# Changing a minibinder against Aphanomyces Aste57867_15408

The starting design was a 75-residue helical minibinder directed at the Aphanomyces protein Aste57867_15408, or possibly one domain of it.

Target sequence: MIAHRIVRSTRLHLAGVQARATPGPSPVFEALWTRMSPHVMGKPCFGVCSDFKDGSFTYLVAIEVEEGSVLPEADWVTMAIPEHDFAVFDHKGDFTTIGETWEAIMQAKDLARDFSIPSIEKYEAGLTCDGGLAIWVATKTVQ

Starting binder: MTKEERRERWGIRMLIIALIVKYRELARRSPGASRDELLRRLRPIARRRFRKAFPALGEAAFEAVWRELERRIRQ

Modelled complex:
Amino acid sequence: MIAHRIVRSTRLHLAGVQARATPGPSPVFEALWTRMSPHVMGKPCFGVCSDFKDGSFTYLVAIEVEEGSVLPEADWVTMAIPEHDFAVFDHKGDFTTIGETWEAIMQAKDLARDFSIPSIEKYEAGLTCDGGLAIWVATKTVQ
Amino acid sequence: MTKEERRERWGIRMLIIALIVKYRELARRSPGASRDELLRRLRPIARRRFRKAFPALGEAAFEAVWRELERRIRQ
Repeated sequence: MIAHRIVRSTRLHLAGVQARATPGPSPVFEALWTRMSPHVMGKPCFGVCSDFKDGSFTYLVAIEVEEGSVLPEADWVTMAIPEHDFAVFDHKGDFTTIGETWEAIMQAKDLARDFSIPSIEKYEAGLTCDGGLAIWVATKTVQ
Repeated sequence: MTKEERRERWGIRMLIIALIVKYRELARRSPGASRDELLRRLRPIARRRFRKAFPALGEAAFEAVWRELERRIRQ
């Protein structure tokens, strides 16, 4: 069983560039992170998985922005992540092995995930390998 | 190519992107430094991160990664 904690998040307003992706190695992830590379220095940044459908999903590479702010480039999109309960999995090791943590999460049978809420890779200090990295997956609310 | 080899190539490509981000951070913090000086500072950081991420690969593999990183920074 992979270790995690349950955290009640605050709302996030994110902006960046996105594309459809499938799990595993892909030029899509390289292209998105390259495009965002000027913006992901020395502050939190995010890889966001949403709209899961038939083995594919939308992947957004983003930074946090103020709602309604002017975006650096015209084709950036925005996404709001609602306040929600998340299972938070700290990634042990280098970010290039993040797929191992995802595999462990996907094999966790007793984790009741809420796929209506985006899943988040949070890079605490940007994409510099200098800060913490965690995966946040939304959990179903227990009544 | 095996699935493990594809994962490794992807990991190397992602490491190169992260090192480019680190290069830009170093440049911002040292606005008078030349590209050659920044690359000299980056190389030991890159080697350390490469060895941590890919401990089964040797120095020849690192040198190939370094040449690709340099090419991207110099365009």

All structures and binding effects here were computed, and none should be taken as an experimental finding.

The binder lay with its first helix along the target. Its M14, I17, A18 and V21 covered a largely hydrophobic patch that included target W33, V40, M41, F95 and L127, while its R7 and W10 rested on the target's P25 loop. Salt bridges joined binder R7 to target E103, binder R13 to target E30, and binder K22 and R49 to target D130.

Each design was compared with the reference, the best design up to that point, and its changes were carried forward only if it became the new reference.

## Design 1: R24->E + E25->P + A53->L

Placed in the starting design, these changes seemed highly unfavorable to predicted binding. No reliable pose emerged. Binder R24 had hydrogen-bonded to target S37, E25 had sat near the like-charged target D130, and A53 had touched target D94. Proline may have disrupted the first helix, but it was not tested separately.

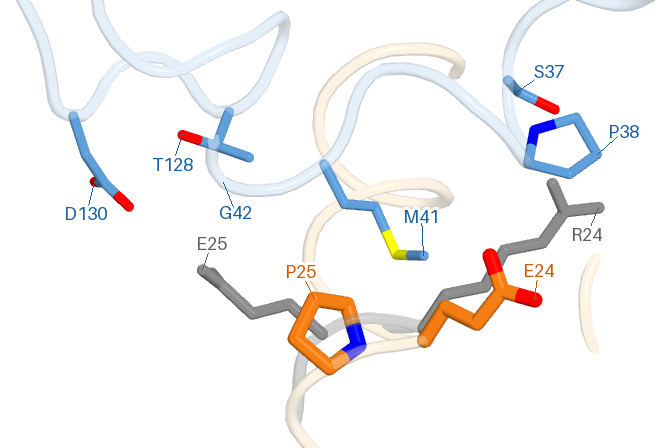
R24->E and E25->P overlaid on the earlier pose near target S37, M41 and D130, with old side chains gray, new ones orange and target residues blue. Dashes in these pictures mark polar contacts in a single prediction; only those that persist from model to model count as bonds in the text.

## Design 2: M14->F + V21->A + F54->N

In the predictions, this trio appeared to compromise binding severely, leaving the binder's position uncertain. M14 had lain against target W33 and F95, V21 against target S37, V40, M41 and L127, and F54 had grazed target T96. Reshaping two central hydrophobic contacts at once plausibly spoiled the fit.

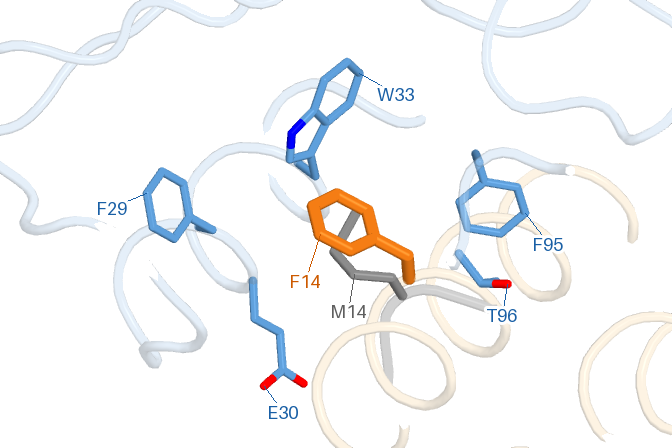
M14->F with target F29, W33 and F95.

## Design 3: W10->Y

Where W10->Y was made, predicted affinity climbed sharply. Tryptophan had contacted only target P25, whereas tyrosine also reached S26 and F29, suggesting that the smaller ring fitted better beside this loop. Binder R49 also switched its salt bridge from target D130 to D94. This design became the reference.

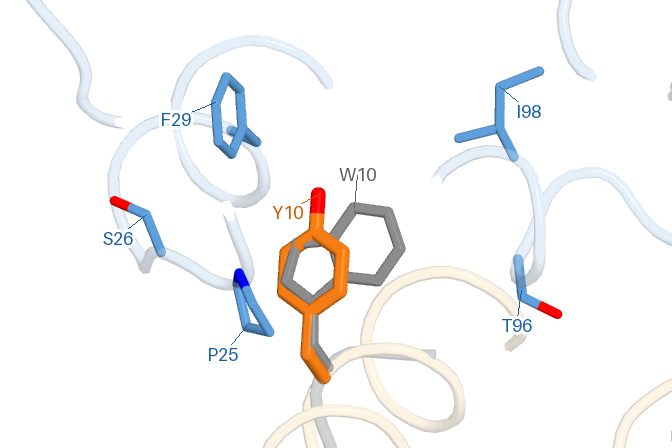
W10->Y with target P25, S26 and F29.

## Design 4: R7->Q + G11->H + A18->P

As for this combination, the modelled binder ended up binding much worse. Q7 still met target P25, H11 only brushed the target, and P18 kept alanine's partners, target F95 and L127. However, binder Y10 lost target F29 and binder M14 lost target W33, perhaps because proline distorted the helix.

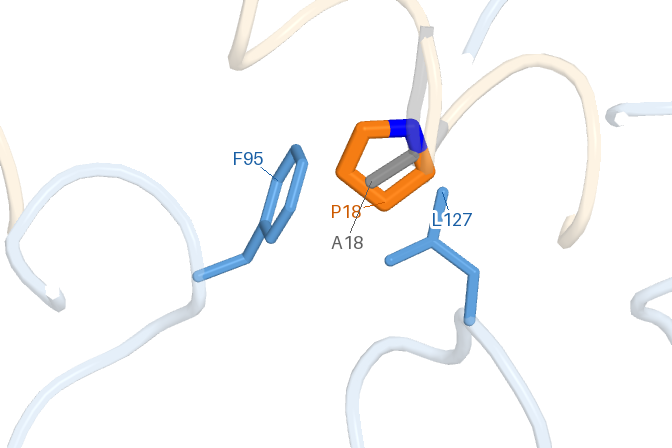
A18->P with target F95 and L127.

## Design 5: M14->W

M14->W seemed strongly unfavorable to predicted binding, and no dependable complex formed. Methionine had fitted against target E30, W33 and F95. A rigid indole probably could not follow the contours available to that slender, flexible chain.

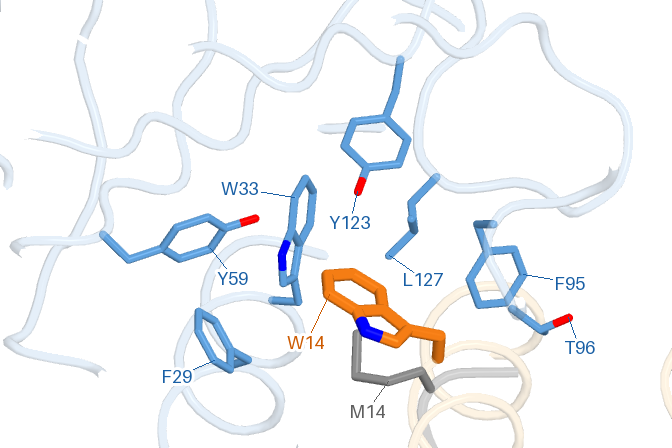
M14->W with target F29, W33, F95 and L127.

## Design 6: R13->P

By the calculations, R13->P appeared to weaken binding greatly. Proline still touched target E30 but could not keep arginine's salt bridge to it. Binder R7 also moved from target P25 to T97, and binder Y10 lost target S26. The missing charge and this rearrangement may both have mattered in this setting.

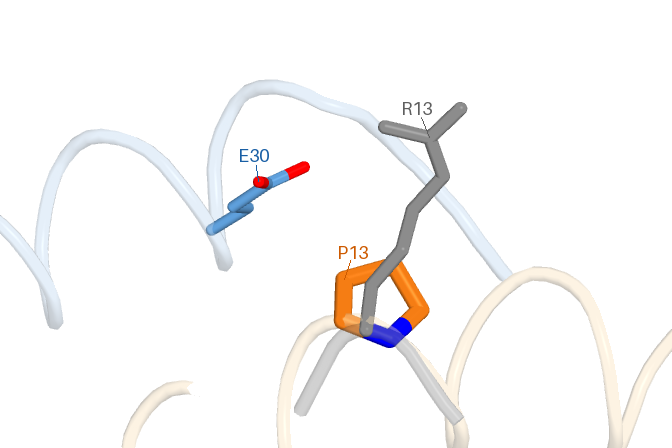
R13->P with target E30.

## Design 7: Y10->W + A18->V + K22->Q

With these changes, predicted affinity fell steeply. The pose shifted, and Q22 lacked lysine's salt bridge to target D130. W10 touched target G24, P25 and F29, and V18 stayed on target F95 and L127. Restoring tryptophan undid the earlier favorable change, though it need not explain the whole loss.

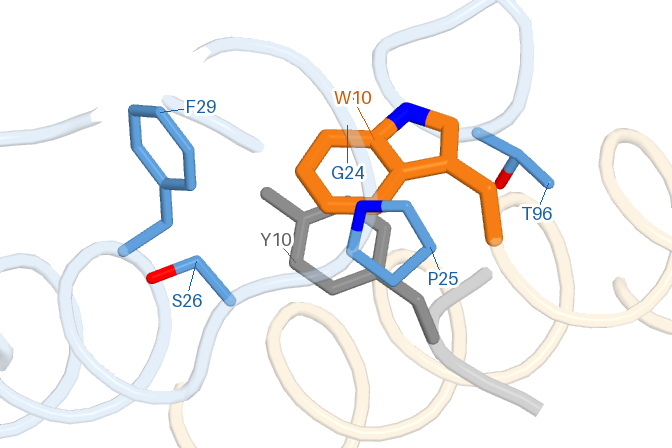
Y10->W with target G24, P25 and F29.

## Design 8: R7->N + R13->P + R24->Y

With this set, the binder ended up binding better in the model. N7 left target P25 for T97 and hydrogen-bonded to target E100, while binder R6 took up P25 and formed a salt bridge with target E103. P13 again lacked the bridge to target E30, and Y24 lost the hydrogen bond to target S37, only grazing M41.

Since R13->P had been costly alone, the new polar contacts may have compensated, though no single change could be credited. All three entered the reference.

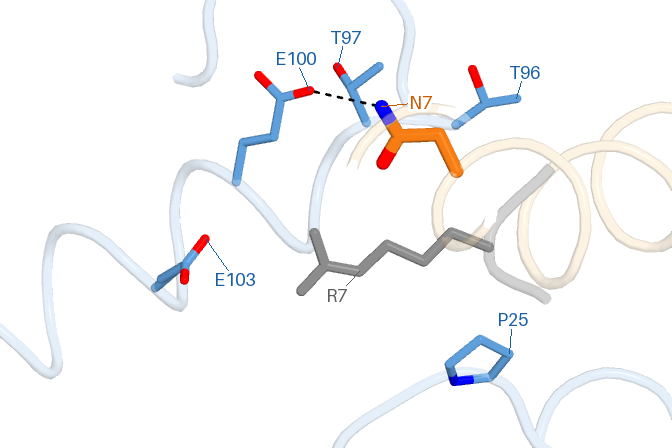
R7->N with target P25, T97, E100 and E103.

## Design 9: I17->H

I17->H seemed very unfavorable to computed binding, with no clear placement of the binder. Isoleucine had nestled among target E30, W33, T34 and L127. A flat, polar imidazole was probably a poor substitute in this central, partly hydrophobic site.

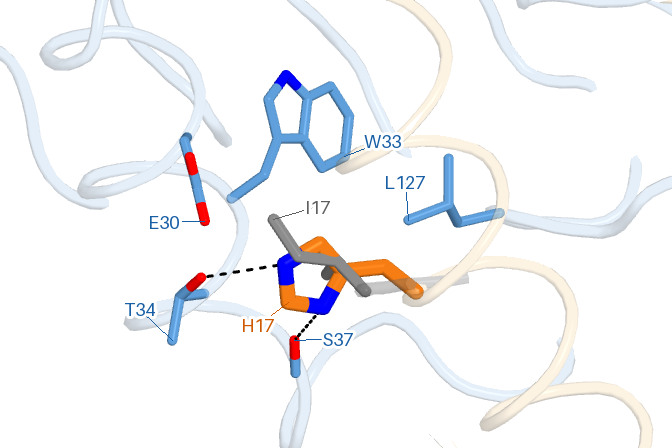
I17->H with target E30, W33, T34 and L127.

## Design 10: R9->E + P13->Y + E25->Q

According to the model, these changes undermined binding badly. The complex became uncertain. Binder R9, P13 and E25 had touched target P25, E30 and M41, respectively. Reversing a charge near the target's acidic residues might have hurt, but the contacts did not single out a cause.

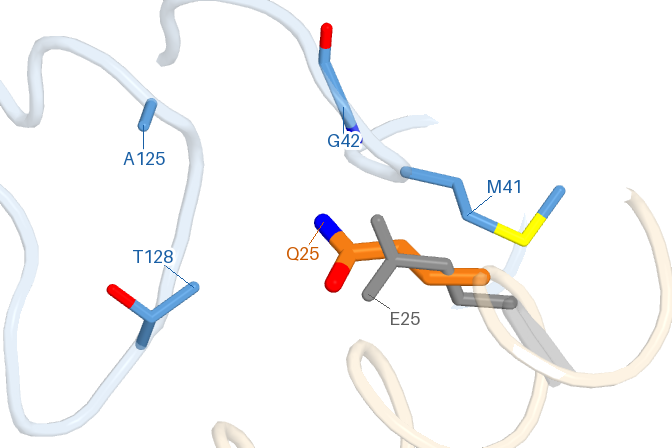
E25->Q with target M41, G42 and T128.

## Design 11: P13->K + L15->V + E25->A

Where these changes were made, expected affinity dropped a long way. No convincing pose remained, even though lysine could in principle have paired with target E30. L15 had only skimmed target F95 and T96, and E25 had leaned on target M41. The contacts left the loss unexplained.

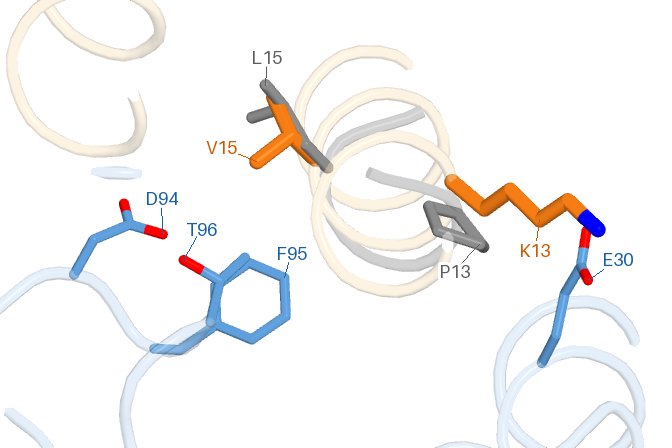
L15->V and P13->K with target E30, F95 and T96.

## Design 12: K3->H + R28->A + A53->H

As for these changes, the binder was predicted to bind worse. H3 kept target E100 and added a hydrogen bond to E103, and H53 hydrogen-bonded to target D94, but A28 lost target M41. The added bonds evidently did not suffice, perhaps because two positive charges were removed against an acidic surface.

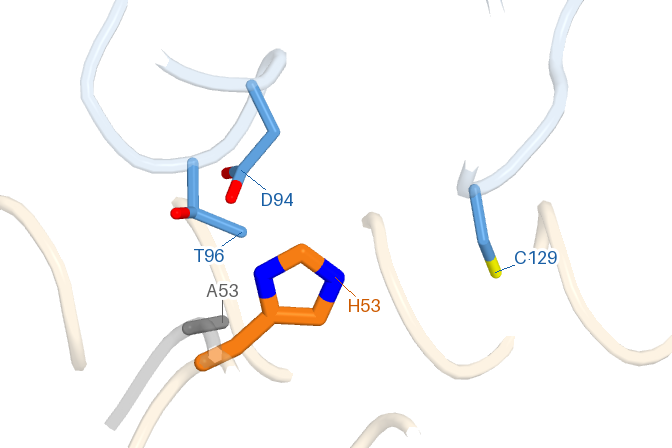
A53->H with target D94, T96 and C129.

## Design 13: Y10->R + M14->L + E25->A

These changes seemed deeply unfavorable to modelled binding and yielded no trustworthy pose. Y10 had contacted target P25, F29 and I98, M14 target W33 and F95, and E25 target M41. Exchanging the ring for a charge, and methionine for a branched chain, may have unsettled neighboring hydrophobic sites.

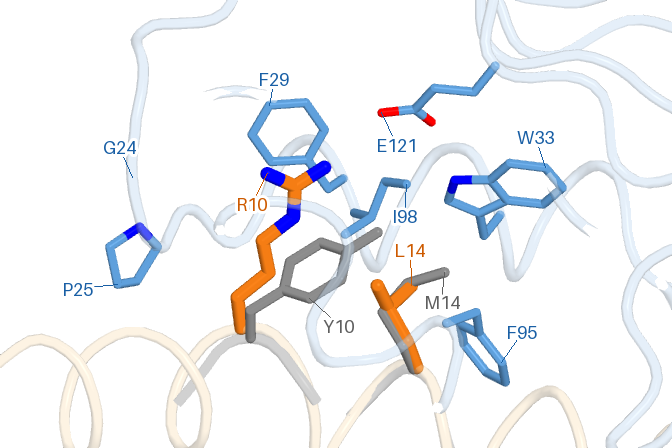
Y10->R and M14->L with target P25, F29, W33 and F95.

## Design 14: L15->K

In the computation, L15->K appeared to damage binding heavily. The binder could not be placed reliably, although leucine had made only glancing contact with target F95 and T96. Leucine may instead have supported the binder's own fold, which would also fit the loss in the valine-containing design 11.

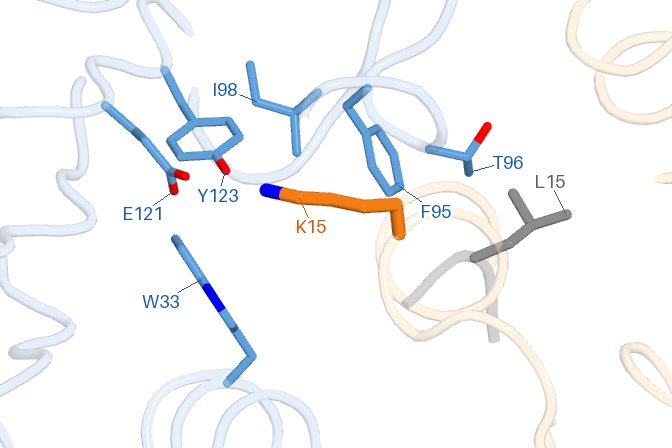
L15->K overlaid on the earlier pose near target F95 and T96.

## Design 15: N7->F + P13->I + R28->H

With these substitutions, predicted affinity plunged. No settled pose was found. Phenylalanine could not reproduce N7's hydrogen bond to target E100, a plausible cost, but P13's contact with target E30 and R28's with target M41 were at stake too.

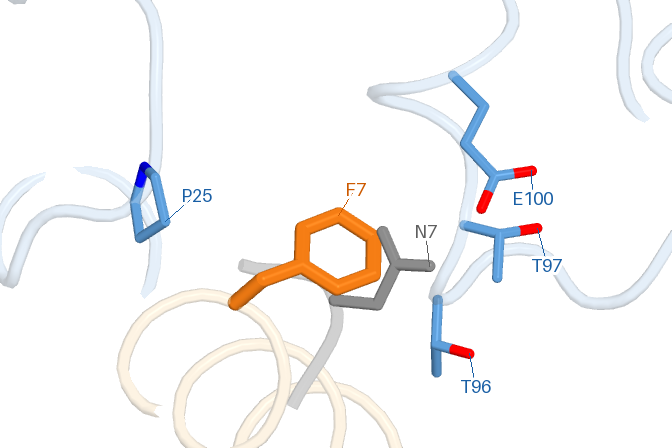
N7->F with target P25, T97 and E100.

## Design 16: K3->R + M14->G + R28->Y

Here the binder ended up binding far worse in the prediction, without a well-defined pose. K3 had touched target E100 and R28 target M41. Glycine was the likeliest problem, since it removed the side chain that met target W33 and F95 and tends to loosen helices.

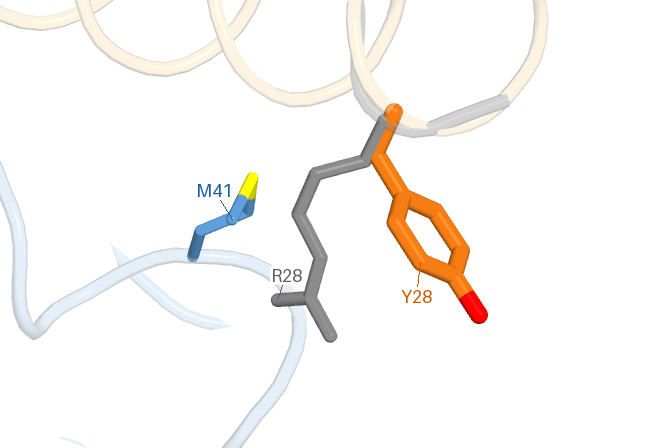
R28->Y overlaid on the earlier pose near target M41.

## Design 17: K3->T + A18->L + R49->A

This combination seemed markedly unfavorable to predicted binding and left the docking unresolved. Leucine may have crowded target F95 and L127, where alanine had fitted. The changes also shortened the side chain facing target E100 and removed the one through which the second helix paired with target D130.

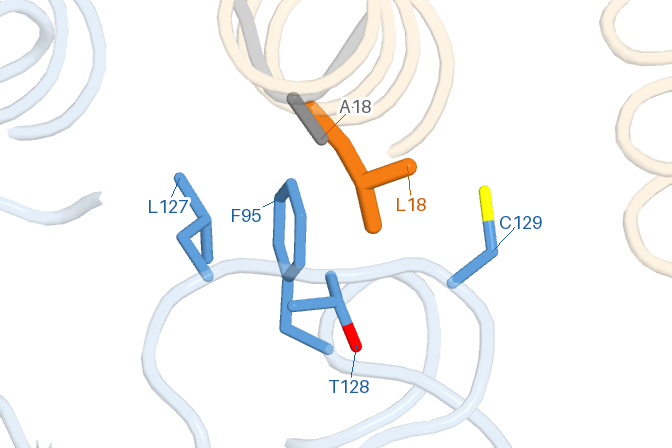
A18->L with target F95, L127 and C129.

## Design 18: K3->R + R28->Q + E63->Q

By the model's account, these changes appeared to boost binding. R3 stayed against target E100, Q28 only brushed target M41 where arginine had leaned on it, and position 63 in the third helix made no lasting target contact before or after. These contacts did not explain the gain. All three changes were kept.

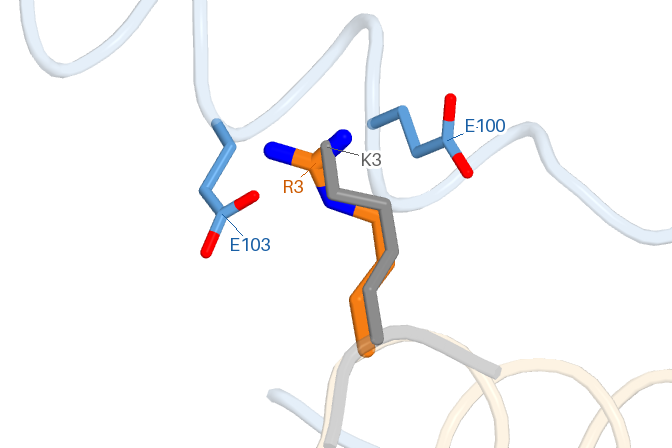
K3->R with target E100 and E103.

## The resulting binder and what the target wants

Design 18 was the best overall, predicted to bind far better than the start, with a confidently modelled interface. It carried K3->R + R7->N + W10->Y + R13->P + R24->Y + R28->Q + E63->Q.

Final binder: MTREERNERYGIPMLIIALIVKYYELAQRSPGASRDELLRRLRPIARRRFRKAFPALGEAAFQAVWRELERRIRQ

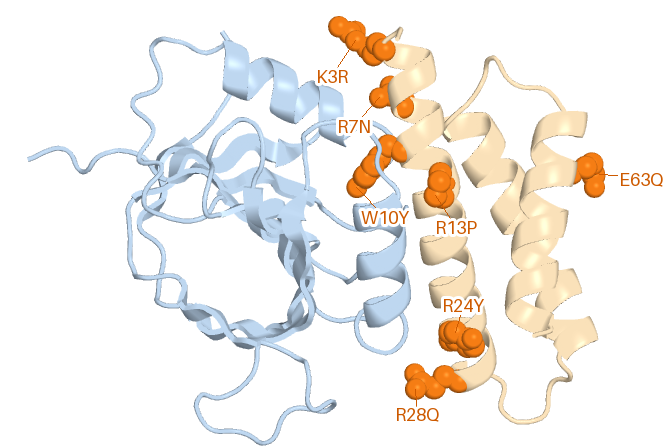
The whole final complex, with the target pale blue, the binder pale orange and side chains that differ from the start as orange spheres.

The predictions favored a closely fitted hydrophobic face on the binder's first helix. Its best-supported parts were tyrosine at 10 against target P25, F29 and I98, flexible methionine at 14 against target W33, F95 and L127, and aliphatic isoleucine at 17 against target W33 and L127. Leucine at 15 was worth keeping despite its slight contact. Small alanine at 18 and valine at 21 completed the face, though their replacements were tested only in combinations.

Around this face, the predictions favored polar or basic binder residues facing the target's acids: R3 and N7 at E100, R49 at D130, and R72 at E30. They argued against tryptophan at 10 or 14, histidine at 17 and lysine at 15. Proline in the first helix was best treated with caution, since even P13 was costly alone and appeared in an improvement only alongside other changes.